The target is a phosphopantetheine-binding domain protein from Pirellulaceae.

Target sequence: MLEKITGVIASHLNKPTHKISPDLTFAELGADDLDLVEITMDVEDQLNLVIRDEALVAKTGSASANDLCRRLTVRGFVDVASKAPQPESANTLHPDAPESGVLRNMQVGFYGQVSALPNPDALELVFIPNFDDVRRFKEEEEGRSLTKSEVDDLRSSSVVTALPPEMAAKMRQRNSAPPQ

Starting binder sequence: DEIDAAMRELPLELLDQVQKIVLKYLGRGFRRGRFRRFADSDDRDRDDDKEDAERVFHGFTAKFLRRLFRYFFTAASEEFLEEILSALDRLADI

The predicted pose of the binder on its target:
């Protein structure tokens, strides 16, 4: 377990594995909060675990997740992971895995894949993030407007979740309102 | 029953915070070159690097959202859910 987790950390931080000492904190390794989130999710995927943030925070003796990178050592992370439960397969959906045939409430997937599923409950797909924001970011990065084909491709590969119509309407209203 | 009522209302707040966090991740990841580590990029092909980074972003977003929904479905108490929402709000403000 330590060796596998060390490999994940080394890959994410672009460091040799021998530089990943169990006694170093994630901050001492140069990780920020998003690095730790990404490392945690990769470890969960590769080892088929559920690692709760409260268990990581408890390992440090800190009350705040904002201090987590500064207080959590690699050894502390491994200790939490070694005690972590496995997920129930019915509650974990992979973005690239087809479902058993119908769209389900709060299902997460890529628009191009899940929009083709049978939808007996009349659920609505909501983009996360809001598609206009992702498109705007992409157009700013490219320095130009996207073509229709580029927009269609971006839409197809974008993440959606399936919600009942009333919840989807509320989410769309929140997306249209000024930031609170 | 109180936990069930709170869980029915939490998905919208959770989705708002996820949107903020992954958009910040997108901006930071591209500027720092972080997404290139997953792409096996070649120095000759910058357009392929951008496409690989886009795939990594969408993969990260899907994983992050599913992880948080898993917490939502398996949460033991309302206090823990409130701690998660507070932590997400602070993370969104970084």
């Amino acid at each position: 377990m330590l060796e596998k987790i060390t490999g994940v950390i080394a890959s994410h931080l672009n460091k040799p594995t021998h530089k990943i000492s169990p006694d170093l904190t994630f901050a001492e390794l140069g990780a920020d909060d998003l690095d730790l989130v990404e490392i945690t999710m990769d470890v969960e995927d590769q080892l088929n675990l559920v690692i709760r943030d409260e268990a990581l925070v408890a390992k440090t003796g800190s009350a705040s997740a904002n201090d987590l990178c500064r207080r959590l050592t690699v050894r502390g992370f491994v200790d939490v992971a070694s005690k972590a439960p496995q997920p129930e397969s019915a509650n974990t959906l992979h973005p690239d895995a087809p479902e058993s045939g119908v769209l389900r409430n709060m299902q997460v997937g890529f628009y191009g894949q899940v929009s083709a599923l049978p939808n007996p409950d009349a659920l609505e797909l909501v983009f996360i993030p809001n598609f206009d924001d992702v498109r705007r970011f992409k157009e700013e990065e490219e320095g130009r407007s996207l073509t229709k084909s580029e927009v269609d491709d971006l839409r197809s590969s974008s993440v959606v979740t399936a919600l009942p119509p009333e919840m989807a309407a509320k989410m769309r209203q929140r997306n249209s309102a000024p930031p609170q | 029953d109180e936990i069930d009522a709170a869980m029915r209302e939490l998905p919208l707040e959770l989705l708002d915070q996820v949107q903020k966090i992954v958009l910040k991740y997108l901006g930071r990841g591209f500027r720092r070159g972080r997404f290139r580590r997953f792409a096996d990029s070649d120095d000759r092909d910058r357009d392929d690097d951008k496409e690989d980074a886009e795939r990594v972003f969408h993969g990260f977003t899907a994983k992050f959202l599913r992880r948080l929904f898993r917490y939502f479905f398996t949460a033991a108490s309302e206090e823990f859910l409130e701690e998660i929402l507070s932590a997400l709000d602070r993370l969104a403000d970084i």

All structures and all effects of sequence changes described here are computed predictions, not measurements.

Does p.Thr74Val make this binder stickier to the target? The binder's Thr74, in helix 2, only grazes target Arg52.

Result: No, it is predicted to be about equally sticky. Val74 finds no stable partner, suggesting that the threonine contributes little here. The starting design remains the current lead.

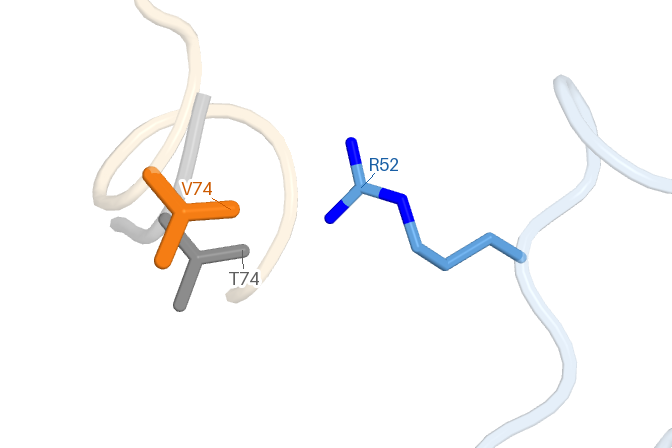
The p.Thr74Val change beside target Arg52, with the old side chain gray, the new one orange and target residues blue. Only one of the repeated predictions is pictured each time, with dashes for its possible hydrogen bonds; a bond that most other predictions lack is treated as absent in the text.

Would p.Phe64Trp with p.Ala75Val be considered affinity-maturing? Binder Phe64, in helix 2, rests on target Val37 and Met41, while Ala75, in a loop, has no steady partner.

Result: No, predicted affinity erodes sharply, and no reliable complex emerges. Tryptophan may be too bulky for that hydrophobic patch, but this trial cannot separate the changes.

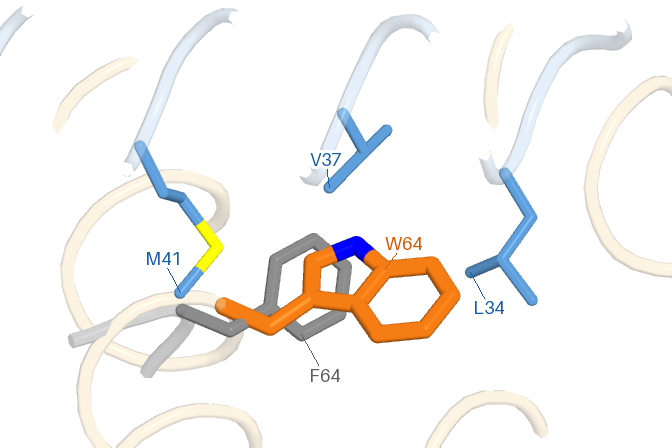
The p.Phe64Trp change with target Leu34, Val37 and Met41.

What is the expected affinity change for p.Leu26Arg? Binder Leu26, in helix 1, lies against target Phe137.

Result: A predicted increase, and this becomes the current lead. Arg26 keeps the Phe137 contact and adds a salt bridge to target Glu141. Its long stem probably stands in for leucine, while the new charge pairing outweighs repulsion from nearby target Lys138.

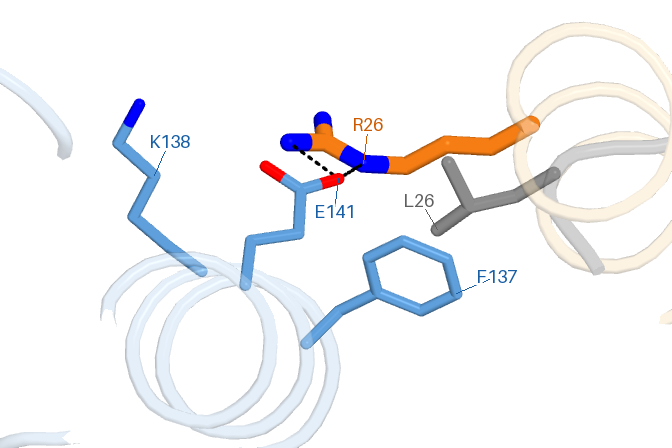
The p.Leu26Arg change with target Phe137, Lys138 and Glu141.

Do p.Phe69Leu, p.Tyr71Glu and p.Thr74Pro together damage the interface? In binder helix 2, Phe69 covers target Met106, Val108 and Thr161, Tyr71 meets target Asp53, and Thr74 brushes target Arg52.

Result: Yes, binding likely suffers badly, with no dependable pose. Proline can disrupt a helix and leucine covers less surface than phenylalanine, but no single change can be blamed.

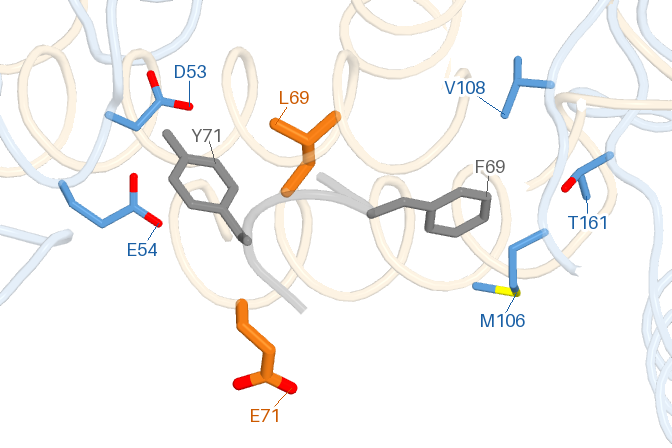
The p.Tyr71Glu and p.Phe69Leu changes, overlaid on the earlier pose, with target Asp53, Glu54, Met106, Val108 and Thr161.

Should we worry that p.Leu15Phe with p.Asp16Glu might wreck binding? In binder helix 1, Leu15 nestles against target Ile128 and Met171, and Asp16 forms a salt bridge with target Arg174.

Result: Yes, binding is predicted to worsen greatly, and the binder's placement becomes uncertain. Glutamate preserves the charge, so crowding by the aromatic ring is the likelier cause, though neither change is tested alone.

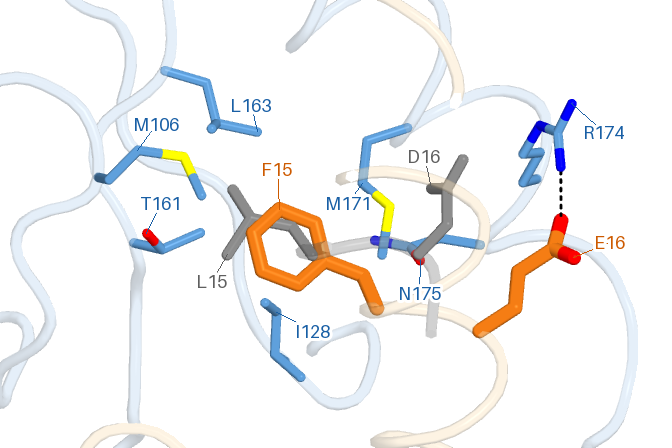
The p.Leu15Phe and p.Asp16Glu changes amid target residues including Ile128, Met171 and Arg174.

Does a variant with p.Arg8Gln and p.Gly59Arg lose or gain affinity relative to the current lead? Binder Arg8, in helix 1, skims target Met167, and Gly59, in helix 2, makes no lasting contact.

Result: It gains predicted affinity and becomes the current lead. Gln8 remains peripheral, while Arg59 hydrogen-bonds to the backbone of target Leu93, against which binder Ala62 and Arg66 now also pack. Replacing glycine may steady the helix too, but the credit belongs to the pair.

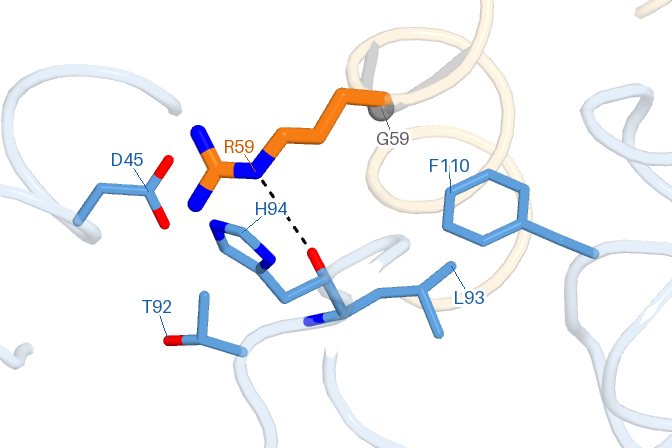
The p.Gly59Arg change with target Asp45, Thr92, Leu93, His94 and Phe110.

Do p.Glu83Tyr and p.Leu91Phe make the binder stickier? In binder helix 3, Glu83 hydrogen-bonds to the backbone of target Ala65, and Leu91 touches target Asp33 and Leu34.

Result: No, it is predicted to be less sticky. Tyr83 trades the hydrogen bond for packing on target Asp53 and Ala65, and Phe91 retains only Leu34. Binder helix 1 also loses contacts, so the two rings may disturb the wider fit.

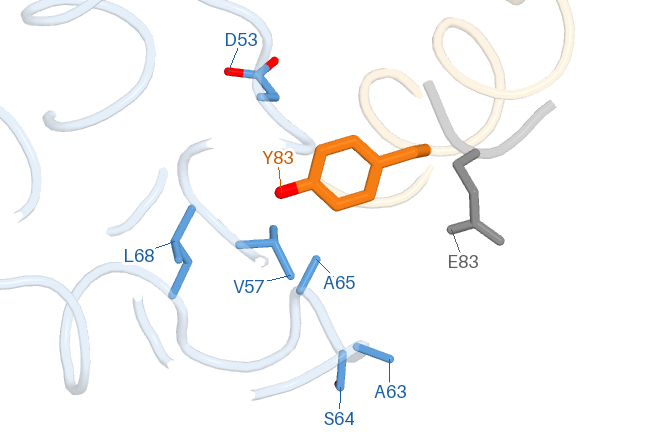
The p.Glu83Tyr change among target residues including Asp53, Ser64 and Ala65.

Would p.Arg26Tyr with p.Leu65Tyr count as affinity-maturing? Binder Arg26 engages target Phe137 and Glu141, while Leu65, in helix 2, sits on target Val108 and Ile128.

Result: No, predicted affinity erodes severely, leaving no credible pose. Tyr26 cannot form the salt bridge, and Tyr65 brings bulk and a hydroxyl to a hydrophobic site. Either could contribute.

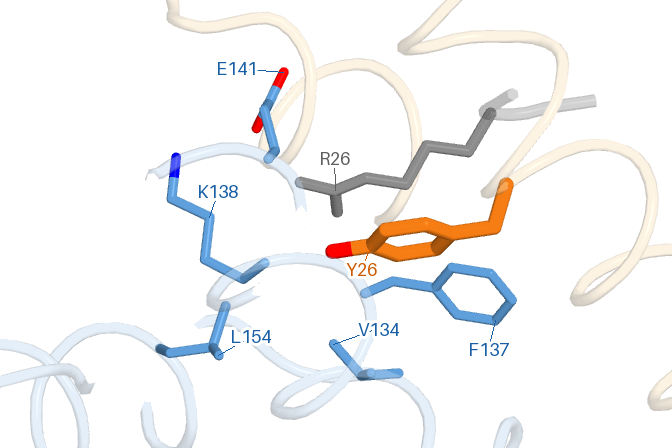
The p.Arg26Tyr change with target Val134, Phe137, Lys138, Glu141 and Leu154.

What affinity change should we expect from p.Phe73Ser with p.Glu83Gln? Binder Phe73, in helix 2, leans on target Met106, and Glu83 bonds to the backbone of target Ala65.

Result: None to speak of is predicted, so the current lead stays. Ser73 loses the contact, and Gln83 bonds to the backbone of target Ser64 instead. Neither the ring nor the charge seems essential.

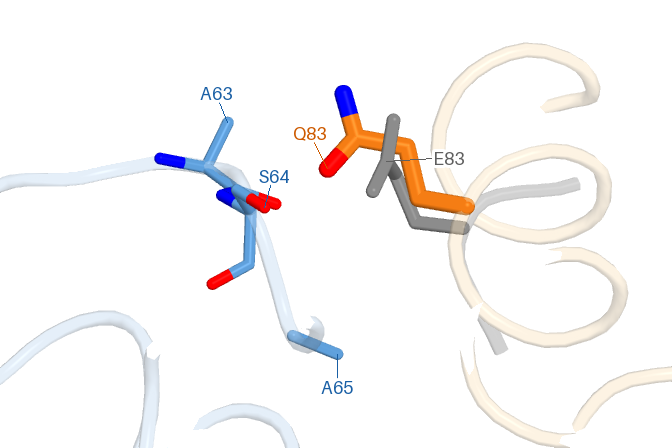
The p.Glu83Gln change with target Ala63, Ser64 and Ala65.

Can you tell whether p.Glu54Asp with p.Ser86Val damages the interface? Binder Glu54, in helix 2, pairs with target Lys138 and touches Leu154, near the like-charged Glu141. Binder Ser86, in helix 3, hydrogen-bonds to target Asn66.

Result: No, binding likely holds, and the current lead is unchanged. Asp54 gives up Leu154 but keeps the salt bridge, which may be what matters. Val86 only brushes Asn66, so that hydrogen bond looks dispensable.

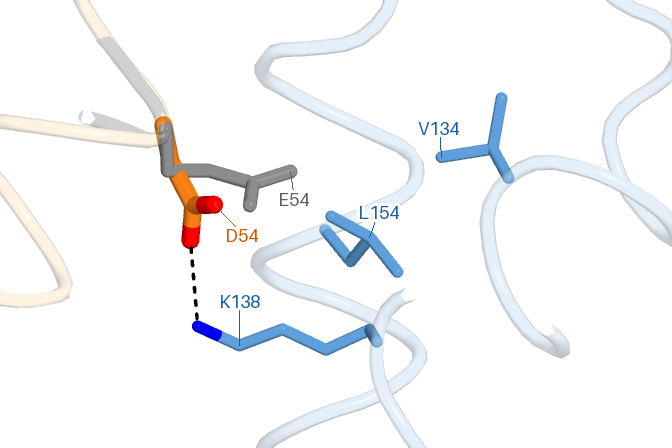
The p.Glu54Asp change with target Val134, Lys138 and Leu154.

Is there reason to fear p.Leu12Ile with p.Arg59Gln? Binder Leu12, in helix 1, fits against target Lys170, Met171 and Arg174, and Arg59 bonds to the backbone of target Leu93.

Result: No, the pair seems to leave predicted binding alone, and the current lead stands. Ile12, similarly hydrophobic, keeps the same partners. Gln59 merely grazes target Phe110, suggesting that the Leu93 hydrogen bond is not required.

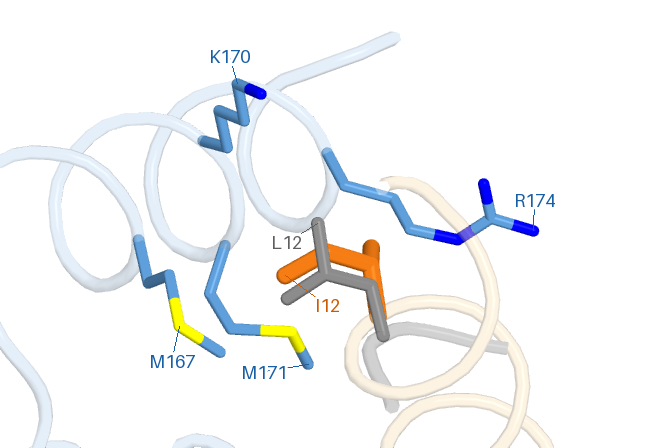
The p.Leu12Ile change with target Met167, Lys170, Met171 and Arg174.

Is affinity lost or gained with p.Arg66Glu, p.Tyr71Glu and p.Glu83Arg? Binder Arg66, in helix 2, touches target Leu93 and Val108 and bonds to the latter's backbone. Binder Tyr71 hydrogen-bonds to target Asp53, and Glu83 to the backbone of target Ala65.

Result: Much predicted affinity is lost, and the binder shifts position. Glu66 still touches target Val108 without the hydrogen bond, Glu71 moves to target Ala65 and Asn66, and Arg83 meets Asn66. Losing arginine's hydrogen-bond donor at binder position 66 is a plausible cause, though it is not isolated.

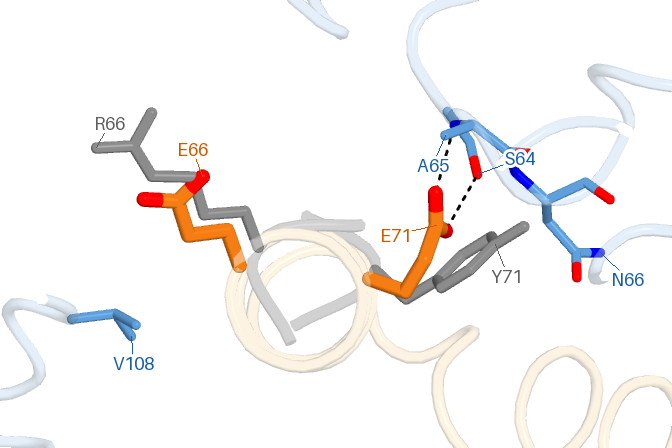
The p.Tyr71Glu and p.Arg66Glu changes, with the designs superimposed, near target Ser64, Ala65, Asn66 and Val108.

Does p.Lys50Asn make the binder stickier? Binder Lys50, in helix 2, forms a salt bridge with target Glu142.

Result: No, it is about equally sticky in the prediction, so the current lead stays. Asn50 hydrogen-bonds to the same glutamate, and a neutral polar partner apparently suffices.

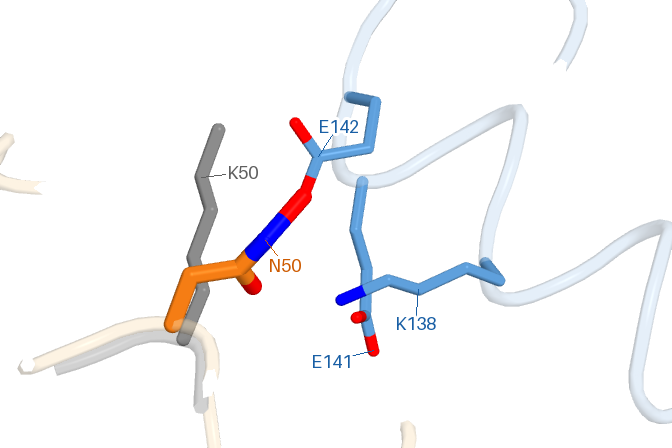
The p.Lys50Asn change with target Lys138, Glu141 and Glu142.

Would p.Phe64Trp alone be considered affinity-maturing? Binder Phe64 still rests on target Val37 and Met41.

Result: No, it erodes predicted affinity steeply. Trp64 contacts target Leu34 and Val37 but leaves Met41, and binder Tyr25 loses its hold on target Glu38. The larger ring probably fits poorly, which could also explain the earlier result with p.Ala75Val.

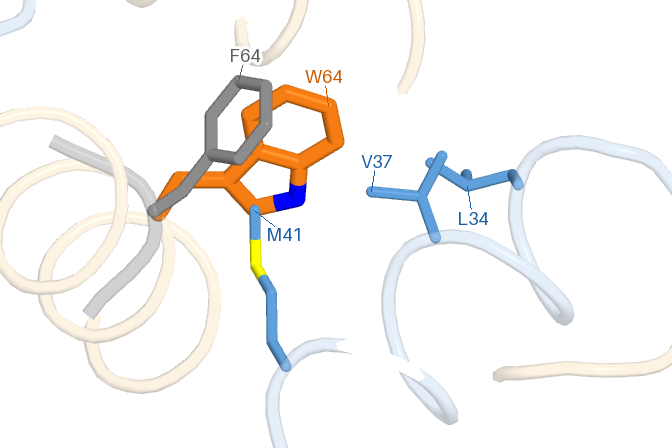
The single p.Phe64Trp change with target Leu34, Val37 and Met41.

What is the expected affinity change for p.Leu12Asn? Binder Leu12 lies against target Met171 and the side chains of Lys170 and Arg174.

Result: A large predicted decrease, with no trustworthy pose. Asparagine is close to leucine in size but polar. Since isoleucine is tolerated, this site appears to need a hydrophobic side chain despite its charged neighbors.

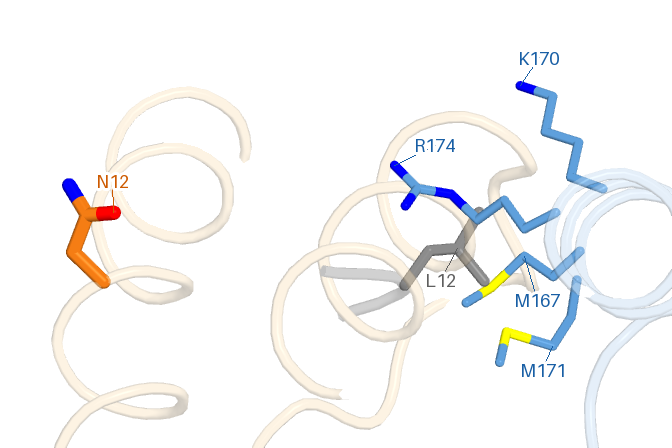
The p.Leu12Asn change, overlaid on the earlier pose, with target Met167, Lys170, Met171 and Arg174.

Does p.Glu83Gly with p.Ala87Ile harm the interface? In binder helix 3, Glu83 bonds to the backbone of target Ala65, and Ala87 touches that same residue.

Result: No, binding likely holds, and the current lead remains. Gly83 makes only faint contact, while Ile87 spreads across target Asp33, Ala65 and Asn66. The added packing may offset the lost polar contacts.

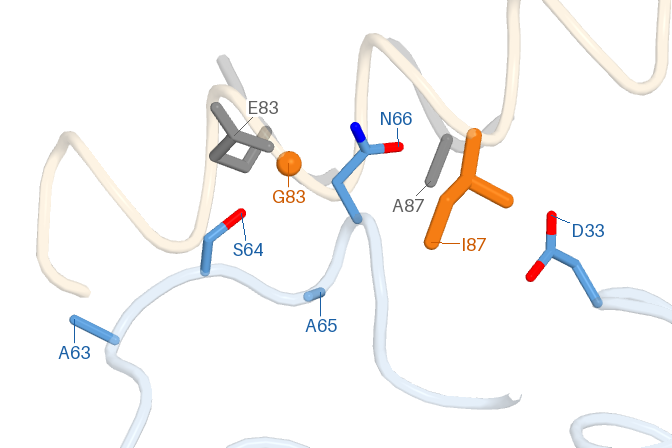
The p.Ala87Ile and p.Glu83Gly changes with target Asp33, Ala63, Ser64, Ala65 and Asn66.

Should p.Tyr71Glu with p.Phe80Ser worry us? Binder Tyr71 packs and hydrogen-bonds with target Asp53, while Phe80, in helix 3, covers target Asp53, Glu54 and Val57.

Result: No, the pair should enhance predicted binding, and it becomes the current lead. Glu71 forms a salt bridge with target Arg52 and keeps a backbone bond to Asp53 despite their like charges. Ser80 hydrogen-bonds to target Glu54. Polar groups seem to suit this charged stretch, and the earlier losses involving p.Tyr71Glu probably depend on its companion changes.

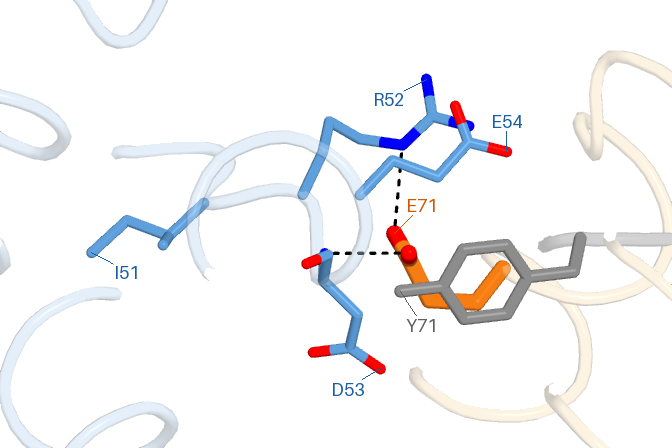
The p.Tyr71Glu change with target Ile51, Arg52, Asp53 and Glu54.

Does a variant with p.Met7Gln, p.Pro11Leu and p.His58Asn lose or gain affinity? In binder helix 1, Met7 skims target Asn105, Met106 and Met167, and Pro11 currently has no steady partner. Binder His58, in helix 2, touches target Ser157 and Ser158.

Result: It gains predicted affinity and becomes the current lead. Gln7 makes no stable contact, Leu11 packs between target Met106 and Met167, and Asn58 touches target Phe110 and hydrogen-bonds to Ser157. Better hydrophobic packing, a steadier helix without proline and the new hydrogen bonds could all contribute.

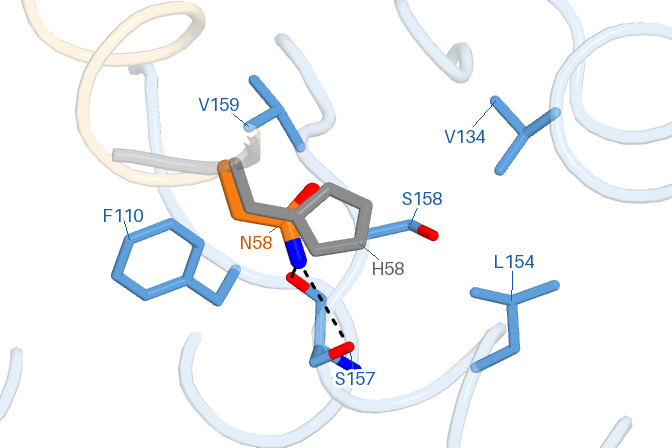
The p.His58Asn change among target residues including Phe110, Ser157 and Ser158.

This design is the best overall, with a confidently modelled interface and predicted binding far better than the start. It carries p.Met7Gln, p.Arg8Gln, p.Pro11Leu, p.Leu26Arg, p.His58Asn, p.Gly59Arg, p.Tyr71Glu and p.Phe80Ser.

Final binder sequence: DEIDAAQQELLLELLDQVQKIVLKYRGRGFRRGRFRRFADSDDRDRDDDKEDAERVFNRFTAKFLRRLFREFFTAASEESLEEILSALDRLADI

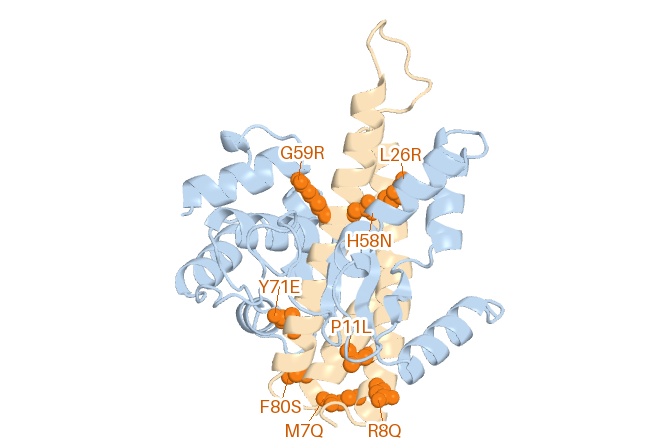
The whole final complex, with the target pale blue, the binder pale orange and side chains that differ from the start as orange spheres.

So what does this target want from a binder? The predictions favor well-fitted hydrophobic side chains on helices 1 and 2. The clearest cases are leucine or isoleucine at binder position 12, against target Met171, and phenylalanine at 64, against target Val37 and Met41. Binder Leu15, Leu65 and Phe69, covering target Met106, Val108 and Ile128, also look worth keeping, as does Arg66, though these are changed only in combination.

Around that core, the predictions favor arginine at binder position 26, facing target Glu141. Grouped changes also support binder Leu11 by target Met106 and Met167, Asn58 by target Ser157, Glu71 by target Arg52 and Ser80 by target Glu54. Binder positions 50, 73 and 86 appear more forgiving. The predictions argue against a polar residue at binder position 12 and tryptophan at 64 and, less certainly, against aromatic rings at 15 or 65, an acid at 66 and proline at 74.